The target was very short patch repair endonuclease from Xanthomonadales, possibly a single domain of it.

Target sequence: MVDVMTIAQRSAAMAKIKGNNTAPERWVRNVLWHAGFRYRLHSKALPGRPDLVLARWDAAILVHGCFWHHHDDCPLFRIPATRPEFWIPKLEANAARDRRVVSSLTEAGWRSLVIWECAIRFAPLASAELMVSWLSDWRPSAQLEWRVSGVAEQSMAHVGTFP

Starting nanobody, numbered sequentially rather than by an antibody scheme: EVQLVESGGGVVQPGGSLRLSCVASRIDVSDYSMAWYRQTPGNQRDWLATISFEDRTRYADSVKGRFTVSRDNAKNTVYLQMNSLRPEDTALYYCRDKIGQYWGQGTLVTVSS

The two are predicted to dock like this:
Amino acid sequence: MVDVMTIAQRSAAMAKIKGNNTAPERWVRNVLWHAGFRYRLHSKALPGRPDLVLARWDAAILVHGCFWHHHDDCPLFRIPATRPEFWIPKLEANAARDRRVVSSLTEAGWRSLVIWECAIRFAPLASAELMVSWLSDWRPSAQLEWRVSGVAEQSMAHVGTFP
Amino acid sequence: EVQLVESGGGVVQPGGSLRLSCVASRIDVSDYSMAWYRQTPGNQRDWLATISFEDRTRYADSVKGRFTVSRDNAKNTVYLQMNSLRPEDTALYYCRDKIGQYWGQGTLVTVSS
């Protein structure tokens, strides 16, 4: 049953966030598992091998580290001081590939949710609630990112126009 | 082995309608997100519509407003009602569960004068 996160499921997921220094992907897996969702990991059948695939929910989840995926206007993203001429094109290429992956998933009939590391790190409770509701309310492709006002769900309604 | 058998295709004039059927065996369509795709020769399969296990529906922009996906759990069948058909809808149509690897033979829809 995956329709509503119980108080106990929420408490268990939040305790793991507070008590563990886990990788963002492992955190997402734990939240969704304890909320009653089931998924496949890193499916080769889908563009970009999304971190989680929830076929019952028409959903693919991509967990993005803010540095490696060039998260604009983010406190967790900074161009390295050494060899910026190497890093800038590499990080920009990663961002371009990420946009193509979201486009391809949409064209293949999947909803995608990009969950940024900053959302997980700075607002884990709100991020967990948004992730679960995004799935169960059948919301369109989006990203979850932290901003000064807190975590925000930003629509990715137009393929190829996302950062 | 899971089998999905599509039927209901045929030749129809522009503006016409067809209802496609997809009968499933060895899975219950009520437990899965089921989807319709179509394919023209030399091209990859295009996603058209999905119906979720909660009867939520999603459509590709090219068919939204013209096509309706539905299912009848008692008959273990998924339908695609296609209205206002256009020549560019001519294709081989397939149904599929979203996680499966199985493609059937498809059912041919030809829209021409």

Binding was never measured; every structure and outcome described here came from computational prediction.

## Mutant 1: glutamine at 53

The first mutant carried glutamine in place of Phe53, a CDR2 residue that lay against the target's Arg56, Trp57 and Trp138. Predicted binding was essentially unchanged, and the starting design remained the baseline. Gln53 touched only target Arg56, forming a hydrogen bond. New polar contacts, including a salt bridge from binder Glu54 to that arginine, may have offset the lost packing.

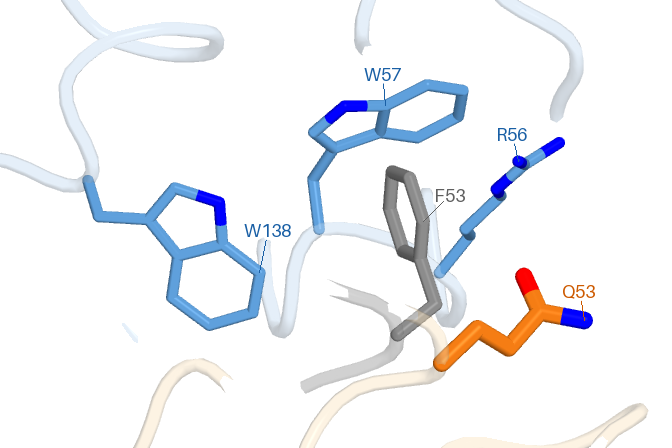
Glutamine in place of Phe53, with the old side chain gray, the new one orange, and target Arg56, Trp57 and Trp138 blue. These views use one predicted model apiece and draw its polar contacts as dashes; only those that persist from model to model count as bonds in the text.

## Mutant 2: histidine at 50

Histidine was put in place of Thr50 in CDR2, which only grazed target Asp58 and Gly109. The mutant scored far below the baseline. No reliable complex was modelled, perhaps because the ring needed more room than this site offered.

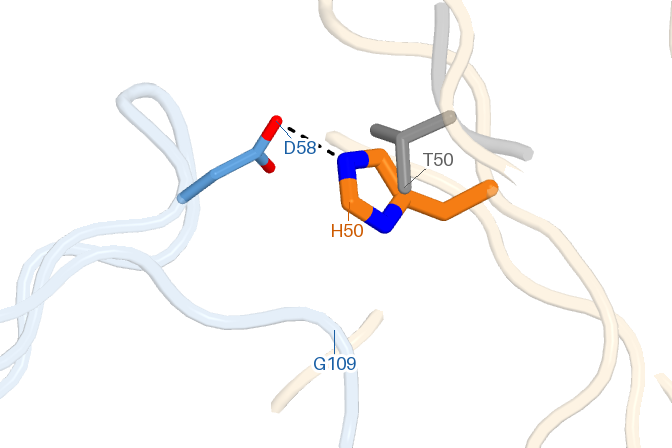
Histidine in place of Thr50, beside target Asp58 and Gly109.

## Mutant 3: arginine at 98

In CDR3, Lys98 hydrogen-bonded to the backbone of target Gly109 and rested on Trp110. With arginine in its place, predicted affinity was higher, and this mutant became the baseline. Arg98 kept both contacts, adding a salt bridge to target Asp58 and a hydrogen bond to the backbone of target Ala108. Its broad guanidinium group probably reached more acceptors than lysine's single amine could.

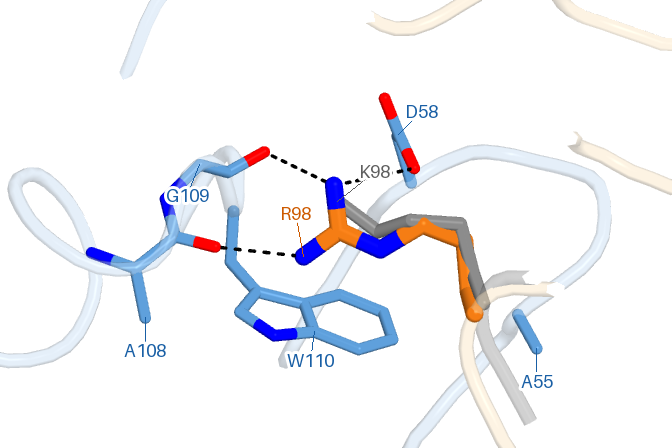
Arginine in place of Lys98, with target Asp58, Ala108, Gly109 and Trp110.

## Mutant 4: serine at 98

Serine was tried in place of Arg98, which engaged target Asp58, Ala108, Gly109 and Trp110. Predicted binding was much weaker. Ser98 bonded only to the backbone of target Ala55, and a short, neutral side chain apparently could not replace arginine's reach and charge.

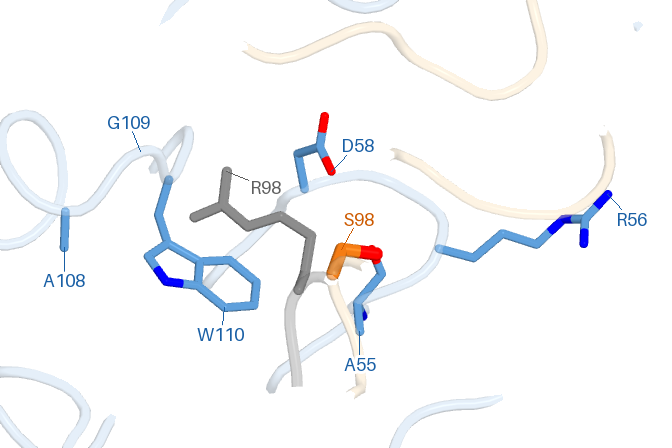
Serine in place of Arg98, with target Ala55, Asp58, Gly109 and Trp110.

## Mutant 5: glutamate at 99

This mutant had glutamate in place of Ile99, a CDR3 residue touching target Ala55. It scored above the baseline, so Glu99 was carried forward with Arg98. The glutamate still touched Ala55, while target Trp138 lost contact with binder Phe53 and gained it with binder Arg58. These small rearrangements did not clearly explain the gain.

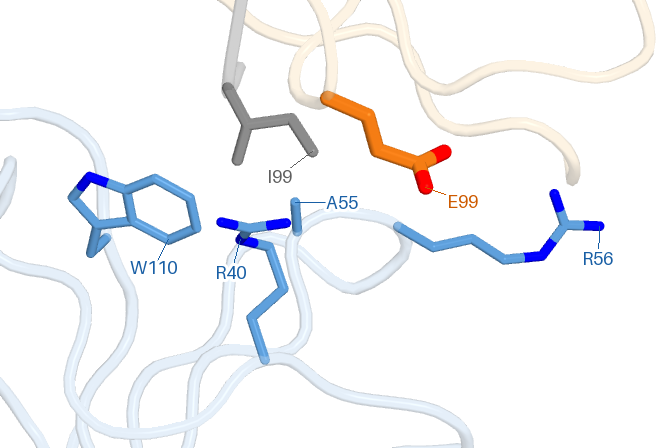
Glutamate in place of Ile99, near target Arg40, Ala55, Arg56 and Trp110.

## Mutant 6: leucine at 98

Leucine went in place of Arg98, which now paired with target Asp58, bonded to the Gly109 backbone and lay against Ala55 and Trp110. The mutation was expected to hurt. The nanobody shifted, and Leu98 made only packing contacts with target Asp58, Gly109 and Trp110. As with serine, losing the salt bridge was a likely cause.

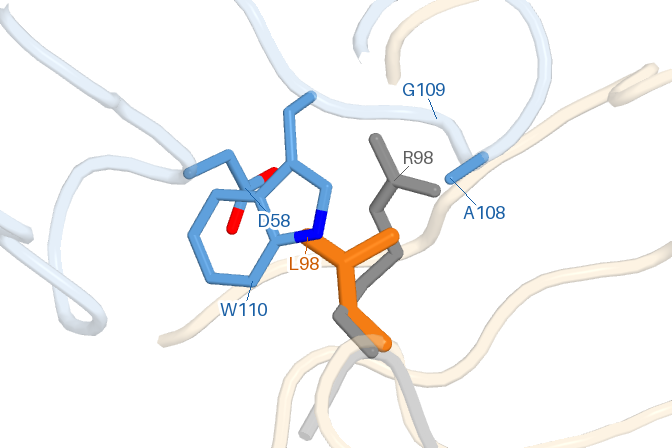
Leucine in place of Arg98 near target Asp58, Gly109 and Trp110, with the old binder superimposed on the new pose.

## Mutant 7: aspartate at 99

Aspartate in place of Glu99 shortened the side chain resting on target Ala55. Predicted affinity was lower. Asp99 kept that contact and even gained a salt bridge to target Arg40, but binder Arg58 came away from target Trp138. That packing had appeared with Glu99 and may have mattered more than the added ion pair.

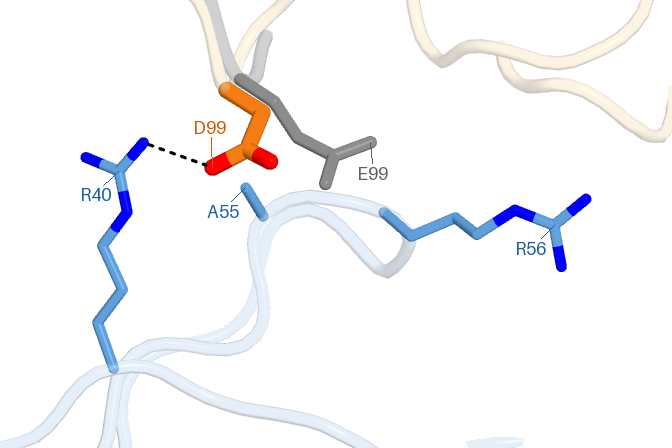
Aspartate in place of Glu99, with target Arg40, Ala55 and Arg56.

## Mutant 8: phenylalanine at 31

Asp31 in CDR1 used its backbone to hydrogen-bond with target Arg56. With phenylalanine in its place, the design scored below the baseline. The bond survived, so the contacts offered no explanation, although leaving a hydrophobic ring exposed to solvent may have carried a cost.

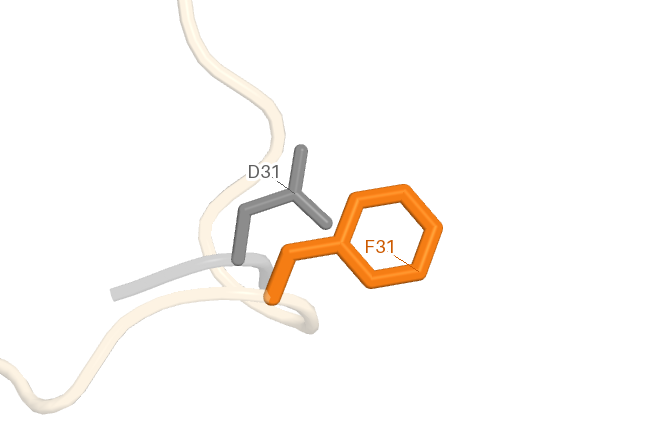
Phenylalanine in place of Asp31, with no target residue near enough to be shown.

## Mutant 9: lysine at 33

Lysine was introduced in place of Ser33, a CDR1 residue hydrogen-bonded to the backbone of target Arg56. Predicted binding was far weaker, and the nanobody could not be placed with confidence. A serine so close to the target's main chain probably left little space for a long, charged replacement.

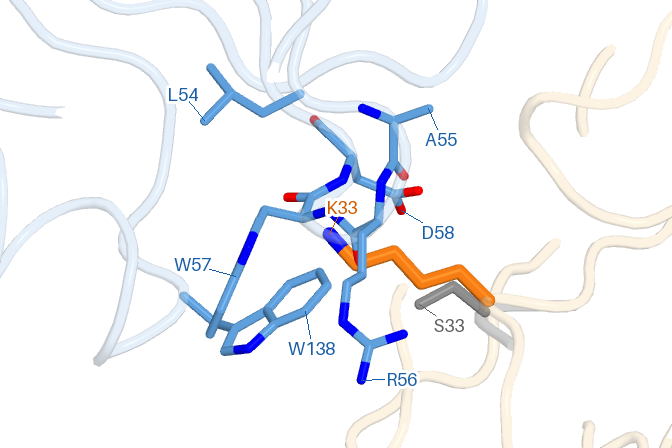
Lysine in place of Ser33, overlaid on the earlier pose, with target Ala55, Arg56, Trp57 and Asp58.

## Mutant 10: leucine at 53

Leucine in place of Phe53 removed the ring lying against target Arg56 and Trp57. The result was lower predicted affinity. Leu53 reached only Arg56, and binder Asp31 and Thr50 lost their hydrogen bonds to the target. A flat aromatic face seemed to cover this patch better than a branched aliphatic group.

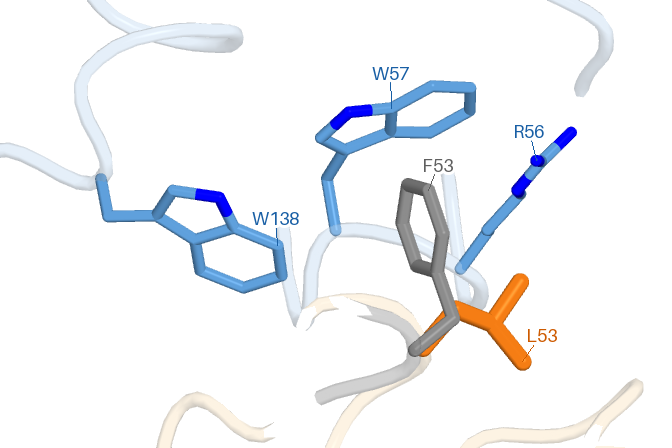
Leucine in place of Phe53, with target Arg56, Trp57 and Trp138.

## Mutant 11: tyrosine at 33

Tyrosine was tested in place of Ser33, whose hydroxyl bonded to the backbone of target Arg56. This mutation was expected to hurt badly. No dependable binding geometry emerged. Tyrosine also had a hydroxyl, but its bulky ring presumably held that group too far out to serve.

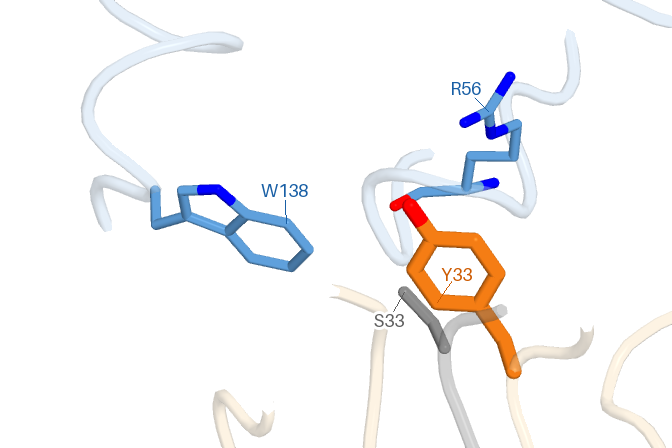
Tyrosine in place of Ser33, near target Arg56 and Trp138.

## Mutant 12: glutamine at 53 revisited

Glutamine was again put in place of Phe53, which contacted target Arg56 and Trp57, this time in a binder carrying Arg98 and Glu99. Predicted binding was weaker. Gln53 hydrogen-bonded to target Arg56 as before, but binder Asp31 now lost its bond to that residue. This may explain why a mutation that was neutral in one background was costly in another.

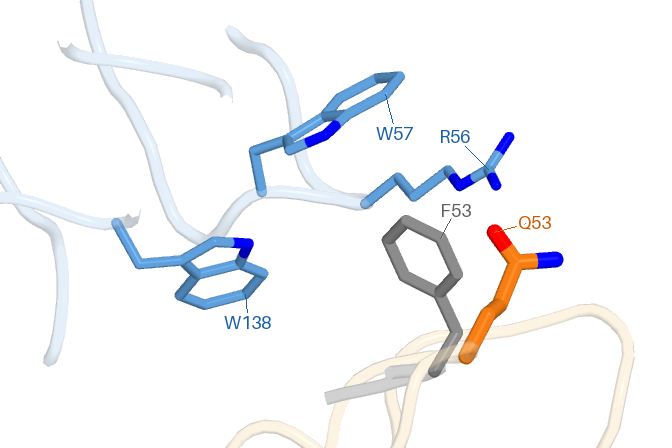
Glutamine in place of Phe53, beside target Arg56, Trp57 and Trp138.

## Mutant 13: tyrosine at 58

The binder's Arg58, in CDR2, formed a salt bridge with the target's Asp58, bonded to its Gly109 backbone and touched its Arg111 and Trp138. Tyrosine in place of this arginine scored far below the baseline and gave no trustworthy complex. Losing the salt bridge probably outweighed any relief from repulsion by the like-charged Arg111.

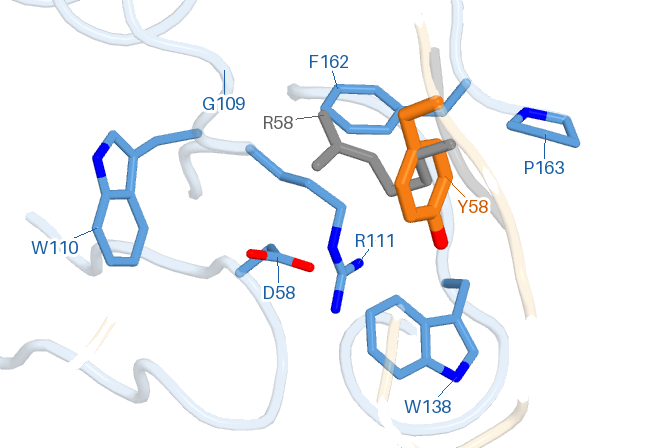
Tyrosine in place of binder Arg58, with target Asp58, Gly109, Arg111 and Trp138.

## Mutant 14: tryptophan at 52

Tryptophan went in place of Ser52, a CDR2 residue sitting against target Trp138. Predicted affinity was much lower, and the nanobody's position became uncertain. Although aromatic rings can stack, serine already reached Trp138, so an indole probably had nowhere to fit.

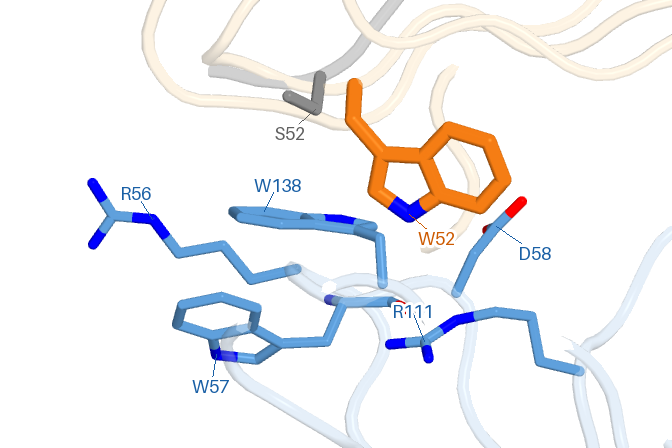
Tryptophan in place of Ser52, with target Trp57, Asp58, Arg111 and Trp138.

## Mutant 15: arginine at 33

Arginine in place of Ser33 exchanged the hydroxyl bonded to the target's Arg56 backbone for a guanidinium group. Much weaker binding was predicted, with no convincing arrangement of the two chains. Lysine, tyrosine and arginine differed in chemistry but were all large, which pointed to size as the shared problem.

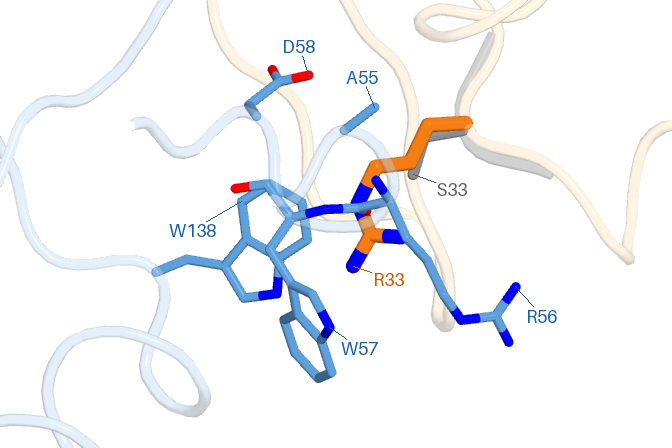
Arginine in place of Ser33, overlaid on the earlier pose, with target Arg56, Trp57 and Asp58.

## Mutant 16: arginine at 50

In the current baseline, Thr50 touched and hydrogen-bonded to target Asp58. Arginine in its place was expected to hurt greatly. Arg50 formed a salt bridge with that aspartate, but the nanobody moved, binder Arg58 lost its own bridge, and Ser33 lost its hydrogen bond. As with histidine, a larger residue here seemed to disrupt the surrounding fit.

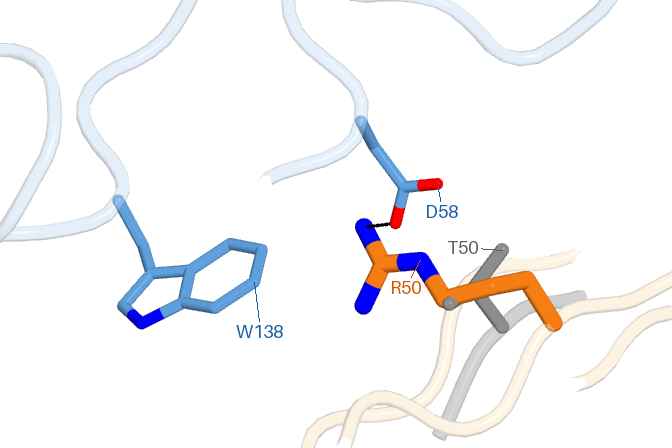
Arginine in place of Thr50, near target Asp58 and Trp138.

## Mutant 17: arginine at 54

Arginine in place of Glu54 reversed the charge of a CDR2 residue hydrogen-bonded to target Trp138. The mutant scored below the baseline. Arg54 merely brushed target Trp57, and binder Asp31 and Thr50 lost their hydrogen bonds. New polar contacts elsewhere apparently did not make up for these losses and the weakened hold on Trp138.

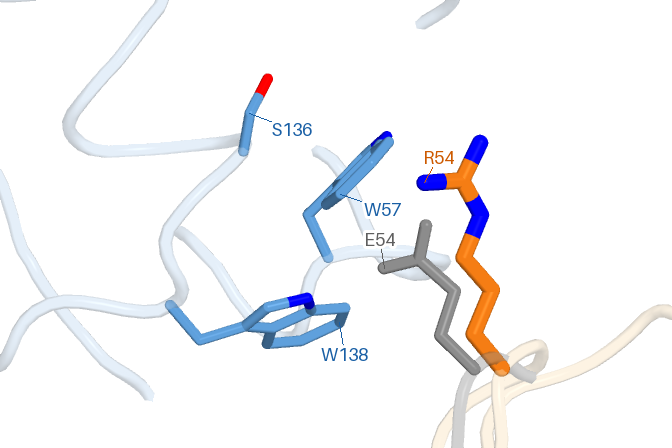
Arginine in place of Glu54, with target Trp57, Ser136 and Trp138.

## The resulting design

The best design was mutant 5, with arginine in place of Lys98 and glutamate in place of Ile99. Its predicted binding was far stronger than that of the starting nanobody, and its interface was modelled with confidence.

Final sequence: EVQLVESGGGVVQPGGSLRLSCVASRIDVSDYSMAWYRQTPGNQRDWLATISFEDRTRYADSVKGRFTVSRDNAKNTVYLQMNSLRPEDTALYYCRDREGQYWGQGTLVTVSS

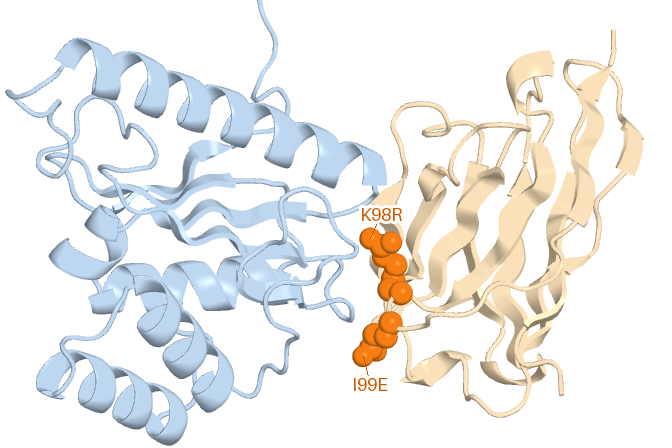
The final complex, with the target pale blue, the binder pale orange, and binder Arg98 and Glu99 as orange spheres.

Against this target, the predictions favored arginines at binder positions 58 and 98, each pairing with target Asp58 and hydrogen-bonding to the backbone of target Gly109. Around them, they favored small hydroxyl-bearing residues: Ser33 against the target's Arg56 backbone, Thr50 beside its Asp58 and Ser52 against its Trp138. In the final background they also preferred an aromatic ring at binder position 53, a hydrogen-bond acceptor such as glutamate at 54, aspartate over phenylalanine at 31, and glutamate over isoleucine or aspartate at 99.

The predictions argued against adding bulk at positions 33, 50 or 52 and against removing either arginine. A new salt bridge was not enough by itself, since those made by Asp99 and Arg50 came with the loss of existing contacts and with weaker predicted binding.